# Changing a Nanobody against a Hemerythrin Family Protein

The target is a hemerythrin family protein from Eubacteriales.

Target sequence: MPETPDPEPVQQAQPSRKASQVKTYEFTSELETGNELIDSEHKELIDAINNLLLACGEGKGRGEIRKTLEFLNDYIAYHFSDEEKLQRQYGYPDYENHKRYHEEYKRIVAGILNEFEQGGATVALVSKTNQAIAGWLLNHIKKEDVKVAAHIRSKCQD

Starting nanobody, numbered sequentially along the chain: QVQLVESGGGLVQAGGSLRLSCVVSGSIESIKIIGWYRQAPGKQRELVAAIKGKYFPEYVDSVKGRFTISKDNAKKTVYLQMNSLKPEDTADYFCNLERFLKGGGEVWGQGTQVTVSS

A model of the two together, with the target as the first chain:
């Protein structure tokens, strides 16, 4: 009797292995602006992003991932409001352009939440989250928010 | 539904210390701010100390250097360590939190009395 071949093992979701390889982000010294409030809020944003990526990579339920996205969406608006108040208080010259960047990012995050509501946490959505968040937010902090903090310091020293 | 239960108040002599505890019943995720307010007789309720998010503590000037706010997420507890107490610290102390989530709103504890005697 010929040997029947074993069925190829179905690749099961391996959340522990996938979760251990999920890229997360650190609040490194190059992200520090020197403003204590703003830096604390940037840490919160990075935590929220990591929570979302880990929840997706660990295969958490749709409700848990939704809560993490909703928190990120709400916290982004809260953080930008605080930052914009400081910019207005200290007369930041590039305020209007900086606010425009903030409004665009809020729309991007809201769009990701809407795509999640329609289709869940697909691989494409996770990839878009990484690109939009890592590419934009970290670059924005490094290039734009440090200038705001430097401006504030120059006004406080006078 | 989130509830706050304070403990640790009492009578203490000036120069003494107390630690207040606020146990959160329910989810501690999505907290915008959590902390302590106080109200002395005939006065408005005032902020004493709070943590914005996870990383940014705030204090009213009169307690800086004497009071320390901290939290233990595993125990769902926020602490107020009060050192070098003065009679003017005598008040009802209230735990308060505010959340981002829809319907989360502001929640108050019932308060705990701190009395600092001369």
């Amino acid at each position: 009797m010929p040997e029947t071949p074993d069925p190829e093992p179905v690749q099961q979701a391996q959340p522990s292995r996938k979760a251990s390889q999920v890229k997360t982000y650190e609040f490194t010294s190059e992200l520090e602006t020197g403003n204590e409030l703003i830096d604390s809020e940037h840490k919160e944003l990075i935590d929220a992003i990591n929570n979302l990526l880990l929840a997706c990579g660990e295969g958490k339920g749709r409700g848990e991932i939704r809560k993490t996205l909703e928190f990120l969406n709400d916290y982004i608006a809260y953080h930008f409001s605080d930052e914009e108040k400081l910019q207005r208080q200290y007369g930041y010259p590039d305020y209007e352009n900086h606010k425009r960047y903030h409004e665009e990012y809020k729309r991007i995050v809201a769009g990701i939440l809407n795509e999640f509501e329609q289709g869940g946490a697909t691989v494409a959505l996770v990839s878009k989250t990484n690109q939009a968040i890592a590419g934009w937010l970290l670059n924005h902090i490094k290039k734009e928010d440090v200038k705001v903090a430097a401006h504030i310091r120059s006004k406080c020293q006078d | 539904q989130v509830q706050l239960v304070e403990s640790g108040g009492g009578l203490v002599q000036a120069g003494g210390s107390l630690r207040l505890s606020c146990v959160v019943s329910g989810s501690i995720e999505s907290i915008k701010i959590i902390g302590w307010y106080r109200q002395a007789p005939g006065k408005q309720r005032e902020l004493v100390a709070a943590i914005k998010g996870k990383y940014f503590p705030e204090y009213v000037d009169s307690v800086k250097g004497r009071f320390t706010i901290s939290k233990d997420n595993a125990k769902k507890t926020v602490y107020l360590q009060m050192n070098s107490l003065k009679p003017e610290d005598t008040a009802d102390y209230f735990c308060n939190l505010e959340r981002f989530l829809k319907g989360g709103g502001e929640v108050w504890g019932q308060g705990t009395q701190v009395t600092v005697s001369s």

Every structure here is modelled, and every effect on binding is judged in silico from a model's score for the interface, not measured.

## P57I

The first mutant replaces Pro57, in CDR2, with isoleucine. Pro57 makes no steady contact with the target.

The mutant is superior by the score, so Ile57 is carried forward and this design becomes the incumbent. Ile57 makes no steady contact either. Nearby, the binder's Lys52 stops packing on the target's Leu37 and loses its salt bridge with the target's Asp82. The contacts therefore do not explain the gain.

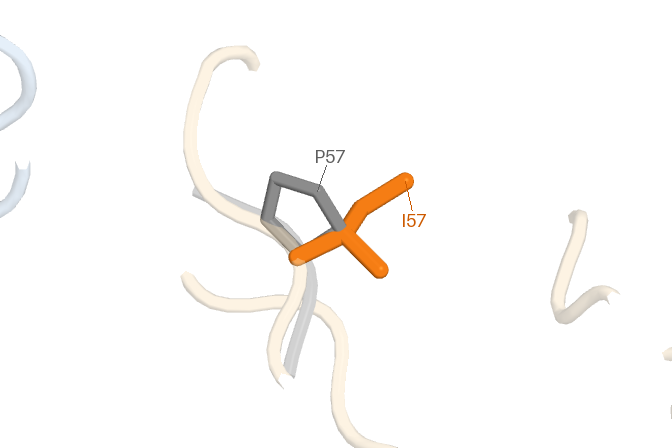
P57I in CDR2, with the old side chain in gray and the new one in orange; no target residue is close enough to be drawn. Here and below, any dashes link polar atoms that lie close in one sampled model; the description keeps to bonds found in a majority of the models.

## K52R

This change swaps one positively charged residue for another in CDR2. In the incumbent, Lys52 only grazes the target's Tyr78.

The modelled interaction is essentially unchanged, and the incumbent stays. Arg52 does form a hydrogen bond to Tyr78, but the score hardly responds. A likely reason is that the change preserves the positive charge, leaving the basic character of this position as it was.

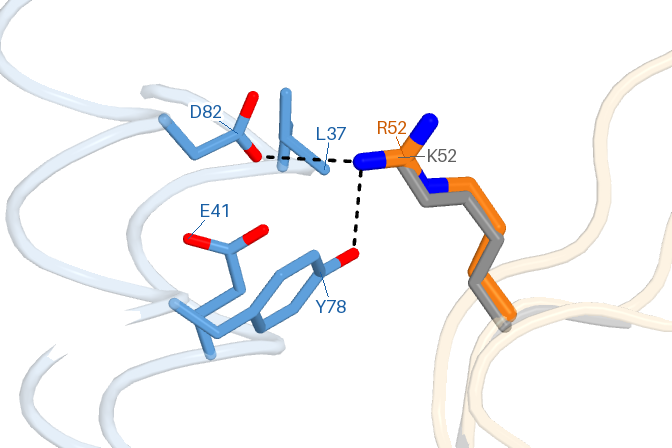
K52R, shown with target residues Leu37, Glu41, Tyr78 and Asp82.

## G53K

Gly53 sits in CDR2 and lightly touches the target's Glu44. The change gives this position a long, positively charged side chain.

This mutant is predicted to weaken binding by a wide margin, so Gly53 remains. The model no longer settles on a reliable placement for the binder, and no new contacts can be read. Opposite charges might suggest an attraction between Lys53 and Glu44, but the loop may have little room for anything much larger than glycine.

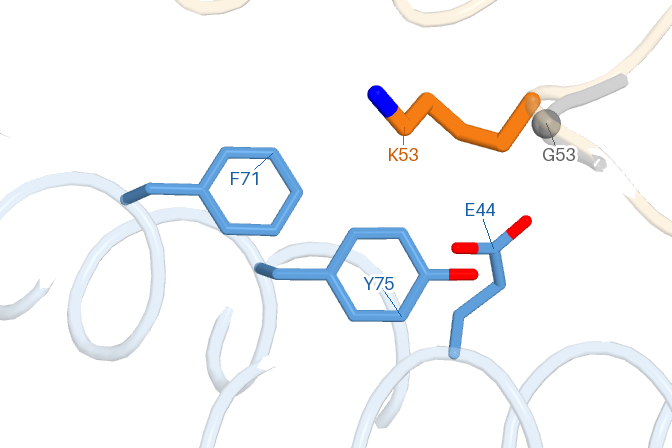
G53K, shown with target residues Glu44, Phe71 and Tyr75.

## Y55H, F56R, F100Y and L101I

Four changes arrive together, two in CDR2 and two in CDR3. Tyr55 packs on the target's Ser40, Lys43, Glu44 and Asp47, and hydrogen-bonds to Asp47. Phe56 packs on Glu36, Leu37 and Ser40. Phe100 packs on Phe71, Asp74, Tyr75 and Tyr78, while Leu101 just reaches Asp74.

By the score, the mutant is far inferior to the incumbent, which is kept. Its placement on the target is too uncertain to give new contacts. Replacing the aromatic Phe56 with a charged arginine may contribute, but the four changes cannot be separated here.

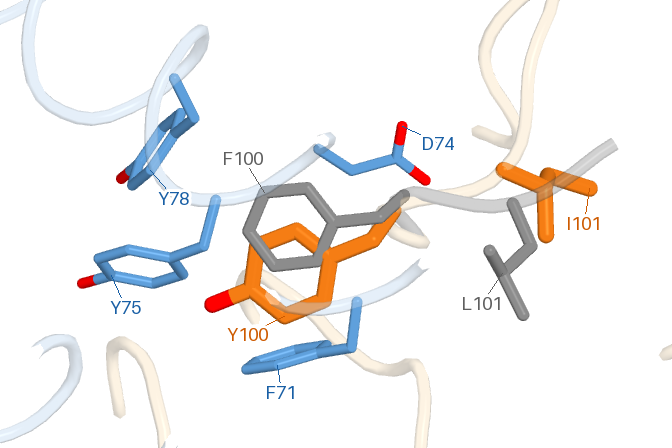
F100Y and L101I, with the mutant laid onto the earlier design's pose, near target residues Phe71, Asp74, Tyr75 and Tyr78.

## G53V, K54N, F56V and F100Y

Three of these changes fall in CDR2 and one in CDR3. Gly53 lightly touches the target's Glu44. Lys54 packs on Glu44, forms salt bridges with Glu44 and Asp47, and makes a hydrogen bond to Glu44 through its backbone. Phe56 covers Glu36, Leu37 and Ser40, and Phe100 lies against Phe71, Asp74, Tyr75 and Tyr78.

The mutant is expected to be a much weaker binder, and none of its changes is kept. Once more the model offers no dependable placement. One plausible contributor is K54N, because neutral asparagine cannot form the salt bridges that lysine makes, but its share of the loss is unknown.

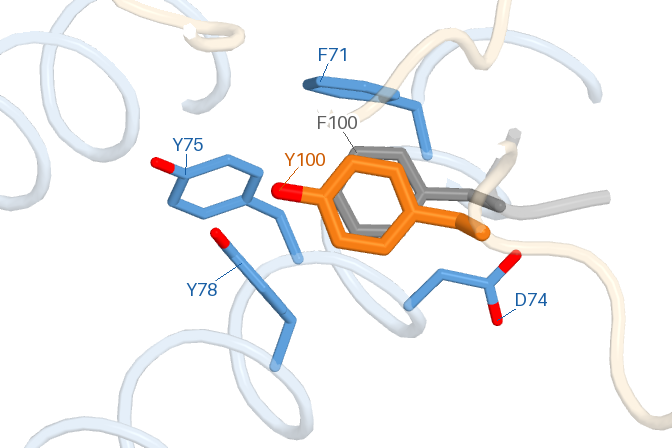
F100Y, with the mutant laid onto the earlier design's pose, near target residues Phe71, Asp74, Tyr75 and Tyr78.

## L101G

Here a single CDR3 change removes a hydrophobic side chain. Leu101 only brushes the target's Asp74 in the incumbent.

The modelled interaction gets stronger, and Gly101 joins Ile57 in a new incumbent. The backbone of Gly101 now hydrogen-bonds to Asp74. That added polar contact may account for the gain.

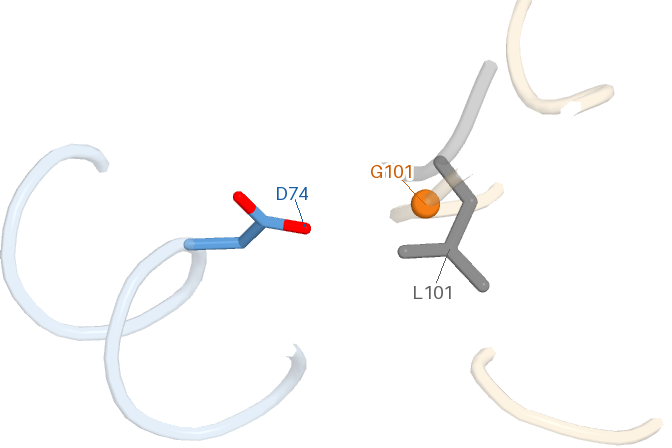
L101G, shown with target residue Asp74.

## S30P, K32Q, G53I and F56Y

This mutant combines two changes in CDR1 with two in CDR2. Ser30 has no steady target contact, and Lys32 packs on the target's Tyr78. Gly53 touches Glu44 lightly, while Phe56 packs on Glu36, Leu37 and Ser40.

The predicted binding is much weaker, and the incumbent stands. No trustworthy placement emerges, so the fate of the individual contacts is unclear. The bulk of Ile53 in place of glycine is one possible cause, though this set does not isolate it.

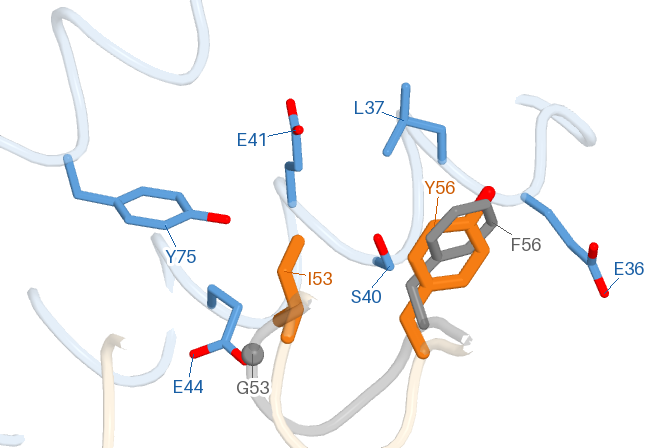
G53I and F56Y, with the mutant laid onto the earlier design's pose, near target residues Glu36, Leu37, Ser40, Glu41, Glu44 and Tyr75.

## S30T, Y55W, F100Y and G101L

These changes span all three CDRs. Ser30 lacks a steady target contact. Tyr55 packs on the target's Ser40, Lys43, Glu44 and Asp47 and hydrogen-bonds to Asp47. Phe100 packs on Phe71, Asp74, Tyr75 and Tyr78, and Gly101 makes its backbone hydrogen bond to Asp74.

The score puts this mutant well below the incumbent, which carries on unchanged. The binder's position is again unresolved. Trp55 keeps an aromatic ring but is larger than tyrosine, so a poor fit there is possible; the other three changes could matter as much.

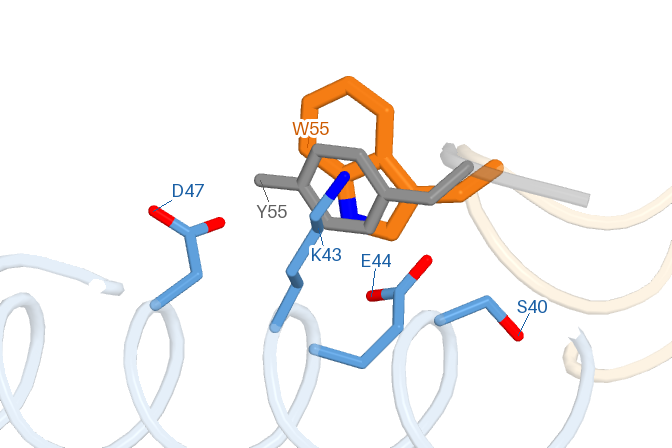
Y55W, shown with target residues Ser40, Lys43, Glu44 and Asp47.

## Y55S

Now position 55 changes alone. Tyr55 packs on the target's Ser40, Lys43, Glu44 and Asp47, and also hydrogen-bonds to Asp47.

With serine there, the mutant is predicted to bind far more weakly, and Tyr55 is retained. Ser55 merely grazes Ser40 and Glu44, and the neighbouring Lys54 loses its salt bridge with Glu44. Lys52 regains its packing on Leu37 and its salt bridge with Asp82, yet this does not make up the difference. The likely reason is size: serine is too small to replace tyrosine's broad aromatic contact.

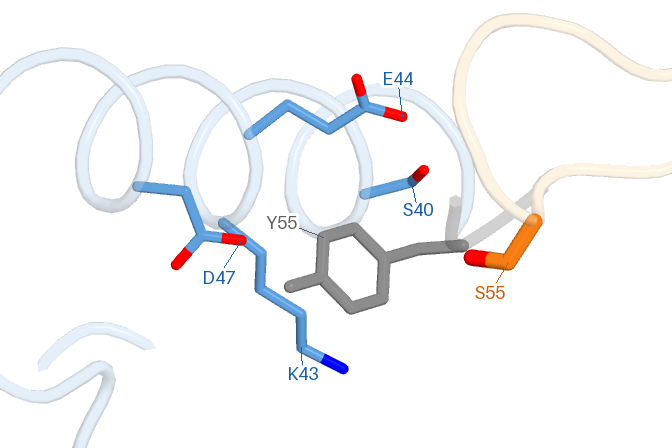
Y55S, shown with target residues Ser40, Lys43, Glu44 and Asp47.

## K32M

Lys32, in CDR1, packs on the target's Tyr78. Methionine is also long and flexible, but carries no charge.

The mutant is far inferior by the score, and Lys32 stays. Met32 packs on Phe71 instead, within a different overall pose. Losing the positive charge may be part of the reason, but the shift of the whole binder prevents a contact-by-contact explanation.

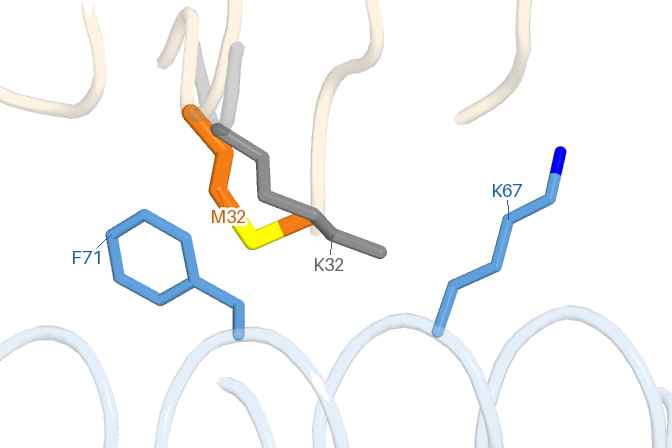
K32M, with the old binder laid onto the new pose, near target residues Lys67 and Phe71.

## I33L

Next to Lys32 in CDR1, Ile33 makes only slight contact with the target's Tyr78. The change to leucine rearranges the side chain without altering its hydrophobic character.

The score barely moves, and the incumbent is kept. Leu33 has no steady target contact, so the slight touch on Tyr78 disappears. The two residues are similar in size and polarity, which probably explains the small effect.

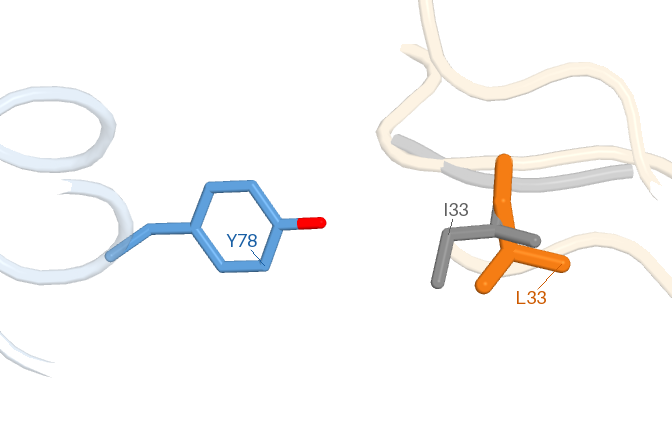
I33L, shown with target residue Tyr78.

## S30F, G53D, Y55R and F100W

Another set of four touches all three CDRs. Ser30 makes no steady target contact, and Gly53 lightly meets the target's Glu44. Tyr55 packs on Ser40, Lys43, Glu44 and Asp47 with a hydrogen bond to Asp47. Phe100 packs on Phe71, Asp74, Tyr75 and Tyr78.

Binding is predicted to weaken greatly, and all four changes are dropped. The model cannot place this mutant reliably. Asp53 would bring a negative charge near the negatively charged Glu44, a possible source of repulsion, but the set does not show how much each change costs.

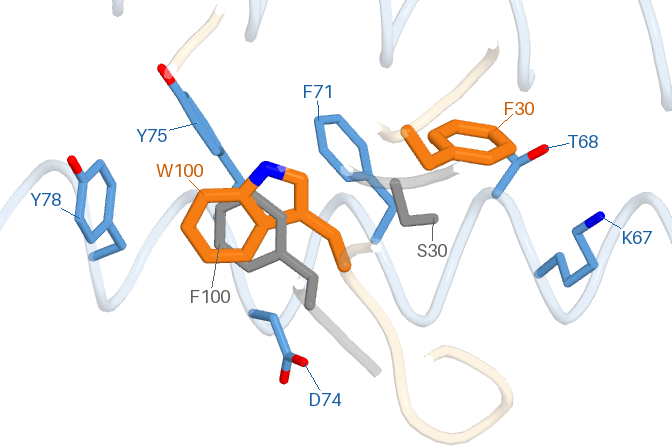
F100W and S30F, shown with target residues Lys67, Thr68, Phe71, Asp74, Tyr75 and Tyr78.

## Y55Q

Position 55 is changed by itself to glutamine, a polar residue without an aromatic ring. The incumbent's Tyr55 packs on the target's Ser40, Lys43, Glu44 and Asp47 and hydrogen-bonds to Asp47.

The mutant is expected to be a far weaker binder, leaving Tyr55 in place. Gln55 holds no steady target contact, and Lys54 loses its salt bridge with Glu44. Glutamine's polarity does not appear to substitute for the aromatic ring.

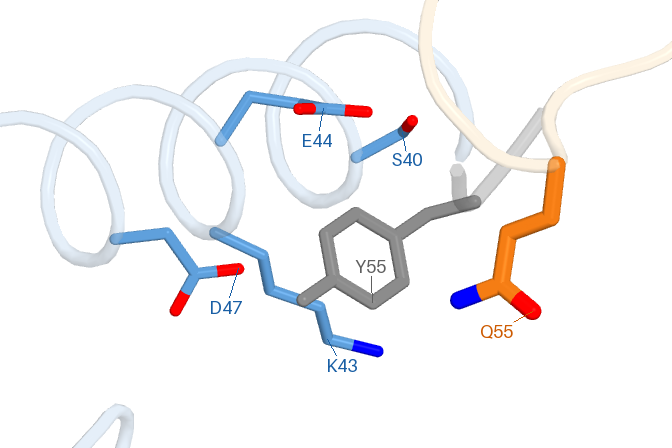
Y55Q, shown with target residues Ser40, Lys43, Glu44 and Asp47.

## F100R

Phe100, in CDR3, packs on the target's Phe71, Asp74, Tyr75 and Tyr78. This change exchanges its aromatic ring for a long, positively charged side chain.

The modelled interaction gets much weaker, and the incumbent keeps Phe100. Arg100 still packs on Phe71 and Tyr78, but no longer on Asp74 or Tyr75. A charged side chain is probably a poor replacement for phenylalanine in this largely aromatic setting.

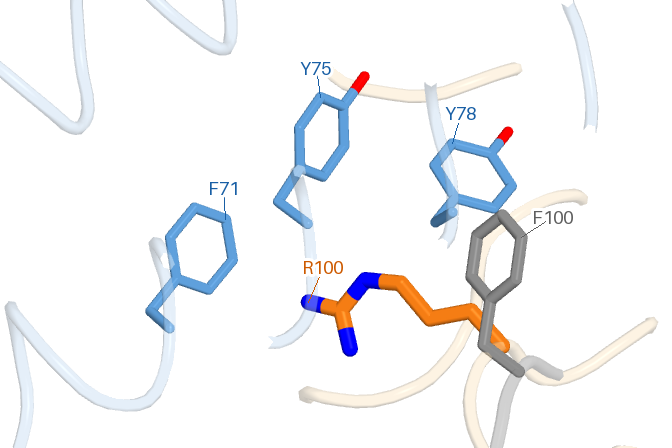
F100R, with the old binder laid onto the new pose, near target residues Phe71, Tyr75 and Tyr78.

## S30Y, K52R, F56Y and G101L

This mutant alters CDR1, CDR2 and CDR3 together. Ser30 has no steady target contact, and Lys52 only grazes the target's Tyr78. Phe56 packs on Glu36, Leu37 and Ser40. Gly101 hydrogen-bonds to Asp74 through its backbone.

The mutant is superior by the score and becomes the incumbent, with all four changes carried forward alongside Ile57. Tyr30 now packs on Phe71, and Arg52 hydrogen-bonds to Tyr78. Tyr56 keeps the contacts of Phe56. Leu101 packs on Lys67, Glu70 and Phe71 while retaining the backbone hydrogen bond to Asp74. The extra packing from the larger residues at 30 and 101 may help, but the gain belongs to the set, not to any one member.

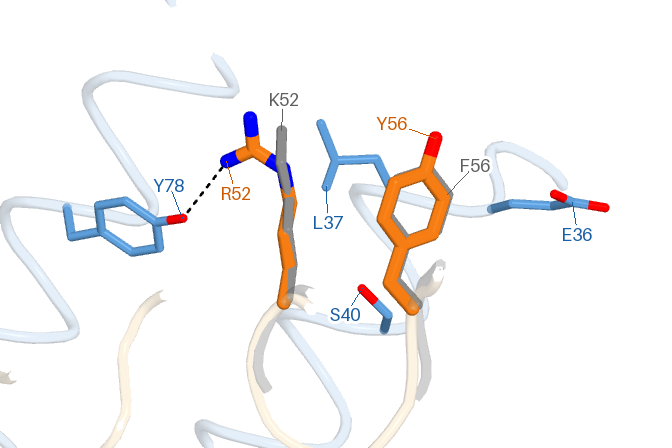
F56Y and K52R, shown with target residues Glu36, Leu37, Ser40 and Tyr78.

## Y30M

Tyr30, in CDR1, packs on the target's Phe71. The change replaces it with methionine, which is hydrophobic but not aromatic.

The mutant is inferior by the score, so Tyr30 remains. Met30 packs on both Lys67 and Phe71, so the weaker prediction does not come from a shorter list of contacts. The loss of tyrosine's aromatic ring beside Phe71 is a possible reason.

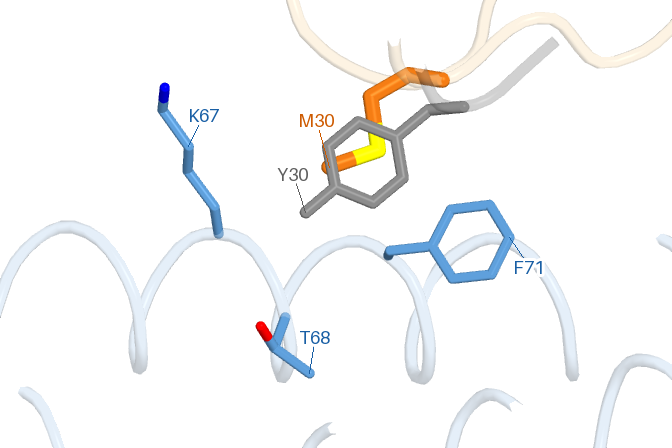
Y30M, shown with target residues Lys67, Thr68 and Phe71.

## The best design

The best design overall is the S30Y, K52R, F56Y and G101L mutant, which also carries P57I. Position 101 is back to its original leucine, so the design differs from the start at positions 30, 52, 56 and 57. It is predicted to bind far more strongly than the starting nanobody.

Final sequence: QVQLVESGGGLVQAGGSLRLSCVVSGSIEYIKIIGWYRQAPGKQRELVAAIRGKYYIEYVDSVKGRFTISKDNAKKTVYLQMNSLKPEDTADYFCNLERFLKGGGEVWGQGTQVTVSS

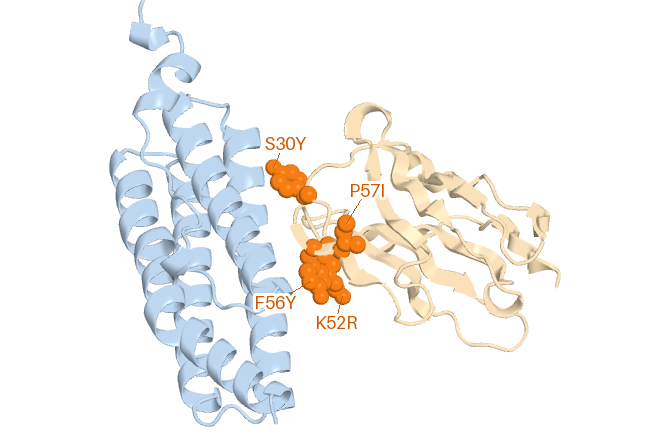
The whole final complex, with the target in pale blue, the binder in pale orange, and the side chains that differ from the start as orange spheres.

## What this target wants from a binder

The predictions favor an interface with aromatic residues at its center and positive charge placed near the target's acidic side chains. The clearest case is position 55, where tyrosine meets Ser40, Lys43, Glu44 and Asp47. Serine and glutamine each cost a great deal there on their own. Histidine, tryptophan and arginine appear only in sets that score poorly, so their separate effects remain open.

Position 100 favors phenylalanine against Phe71, Asp74, Tyr75 and Tyr78. Arginine alone is strongly disfavored, while tyrosine and tryptophan are untested by themselves. At position 30, tyrosine beside Phe71 is preferred to methionine. Position 56 accepts phenylalanine or tyrosine with the same contacts, although tyrosine's own effect is not isolated.

Among the basic residues, Lys32 is worth keeping, since methionine brings a large predicted loss and a different pose. Lys54 pairs with Glu44 and Asp47, which argues for a positive charge, but its only replacement comes within a larger set. Position 52 tolerates lysine or arginine about equally when tested alone.

Glycine is the safest choice at position 53: lysine alone is strongly disfavored, and valine, isoleucine and aspartate occur only in poorly scoring sets. Position 101 depends on its surroundings. Glycine improves on leucine in an earlier design, yet leucine returns in the best one, and in both of those improved designs the backbone bonds to Asp74. Isoleucine is favored over proline at position 57, for reasons the contacts do not reveal, and position 33 accepts isoleucine or leucine.

The main things to avoid are losing the aromatic ring at 55 or 100, removing the charge at 32, and adding bulk at 53.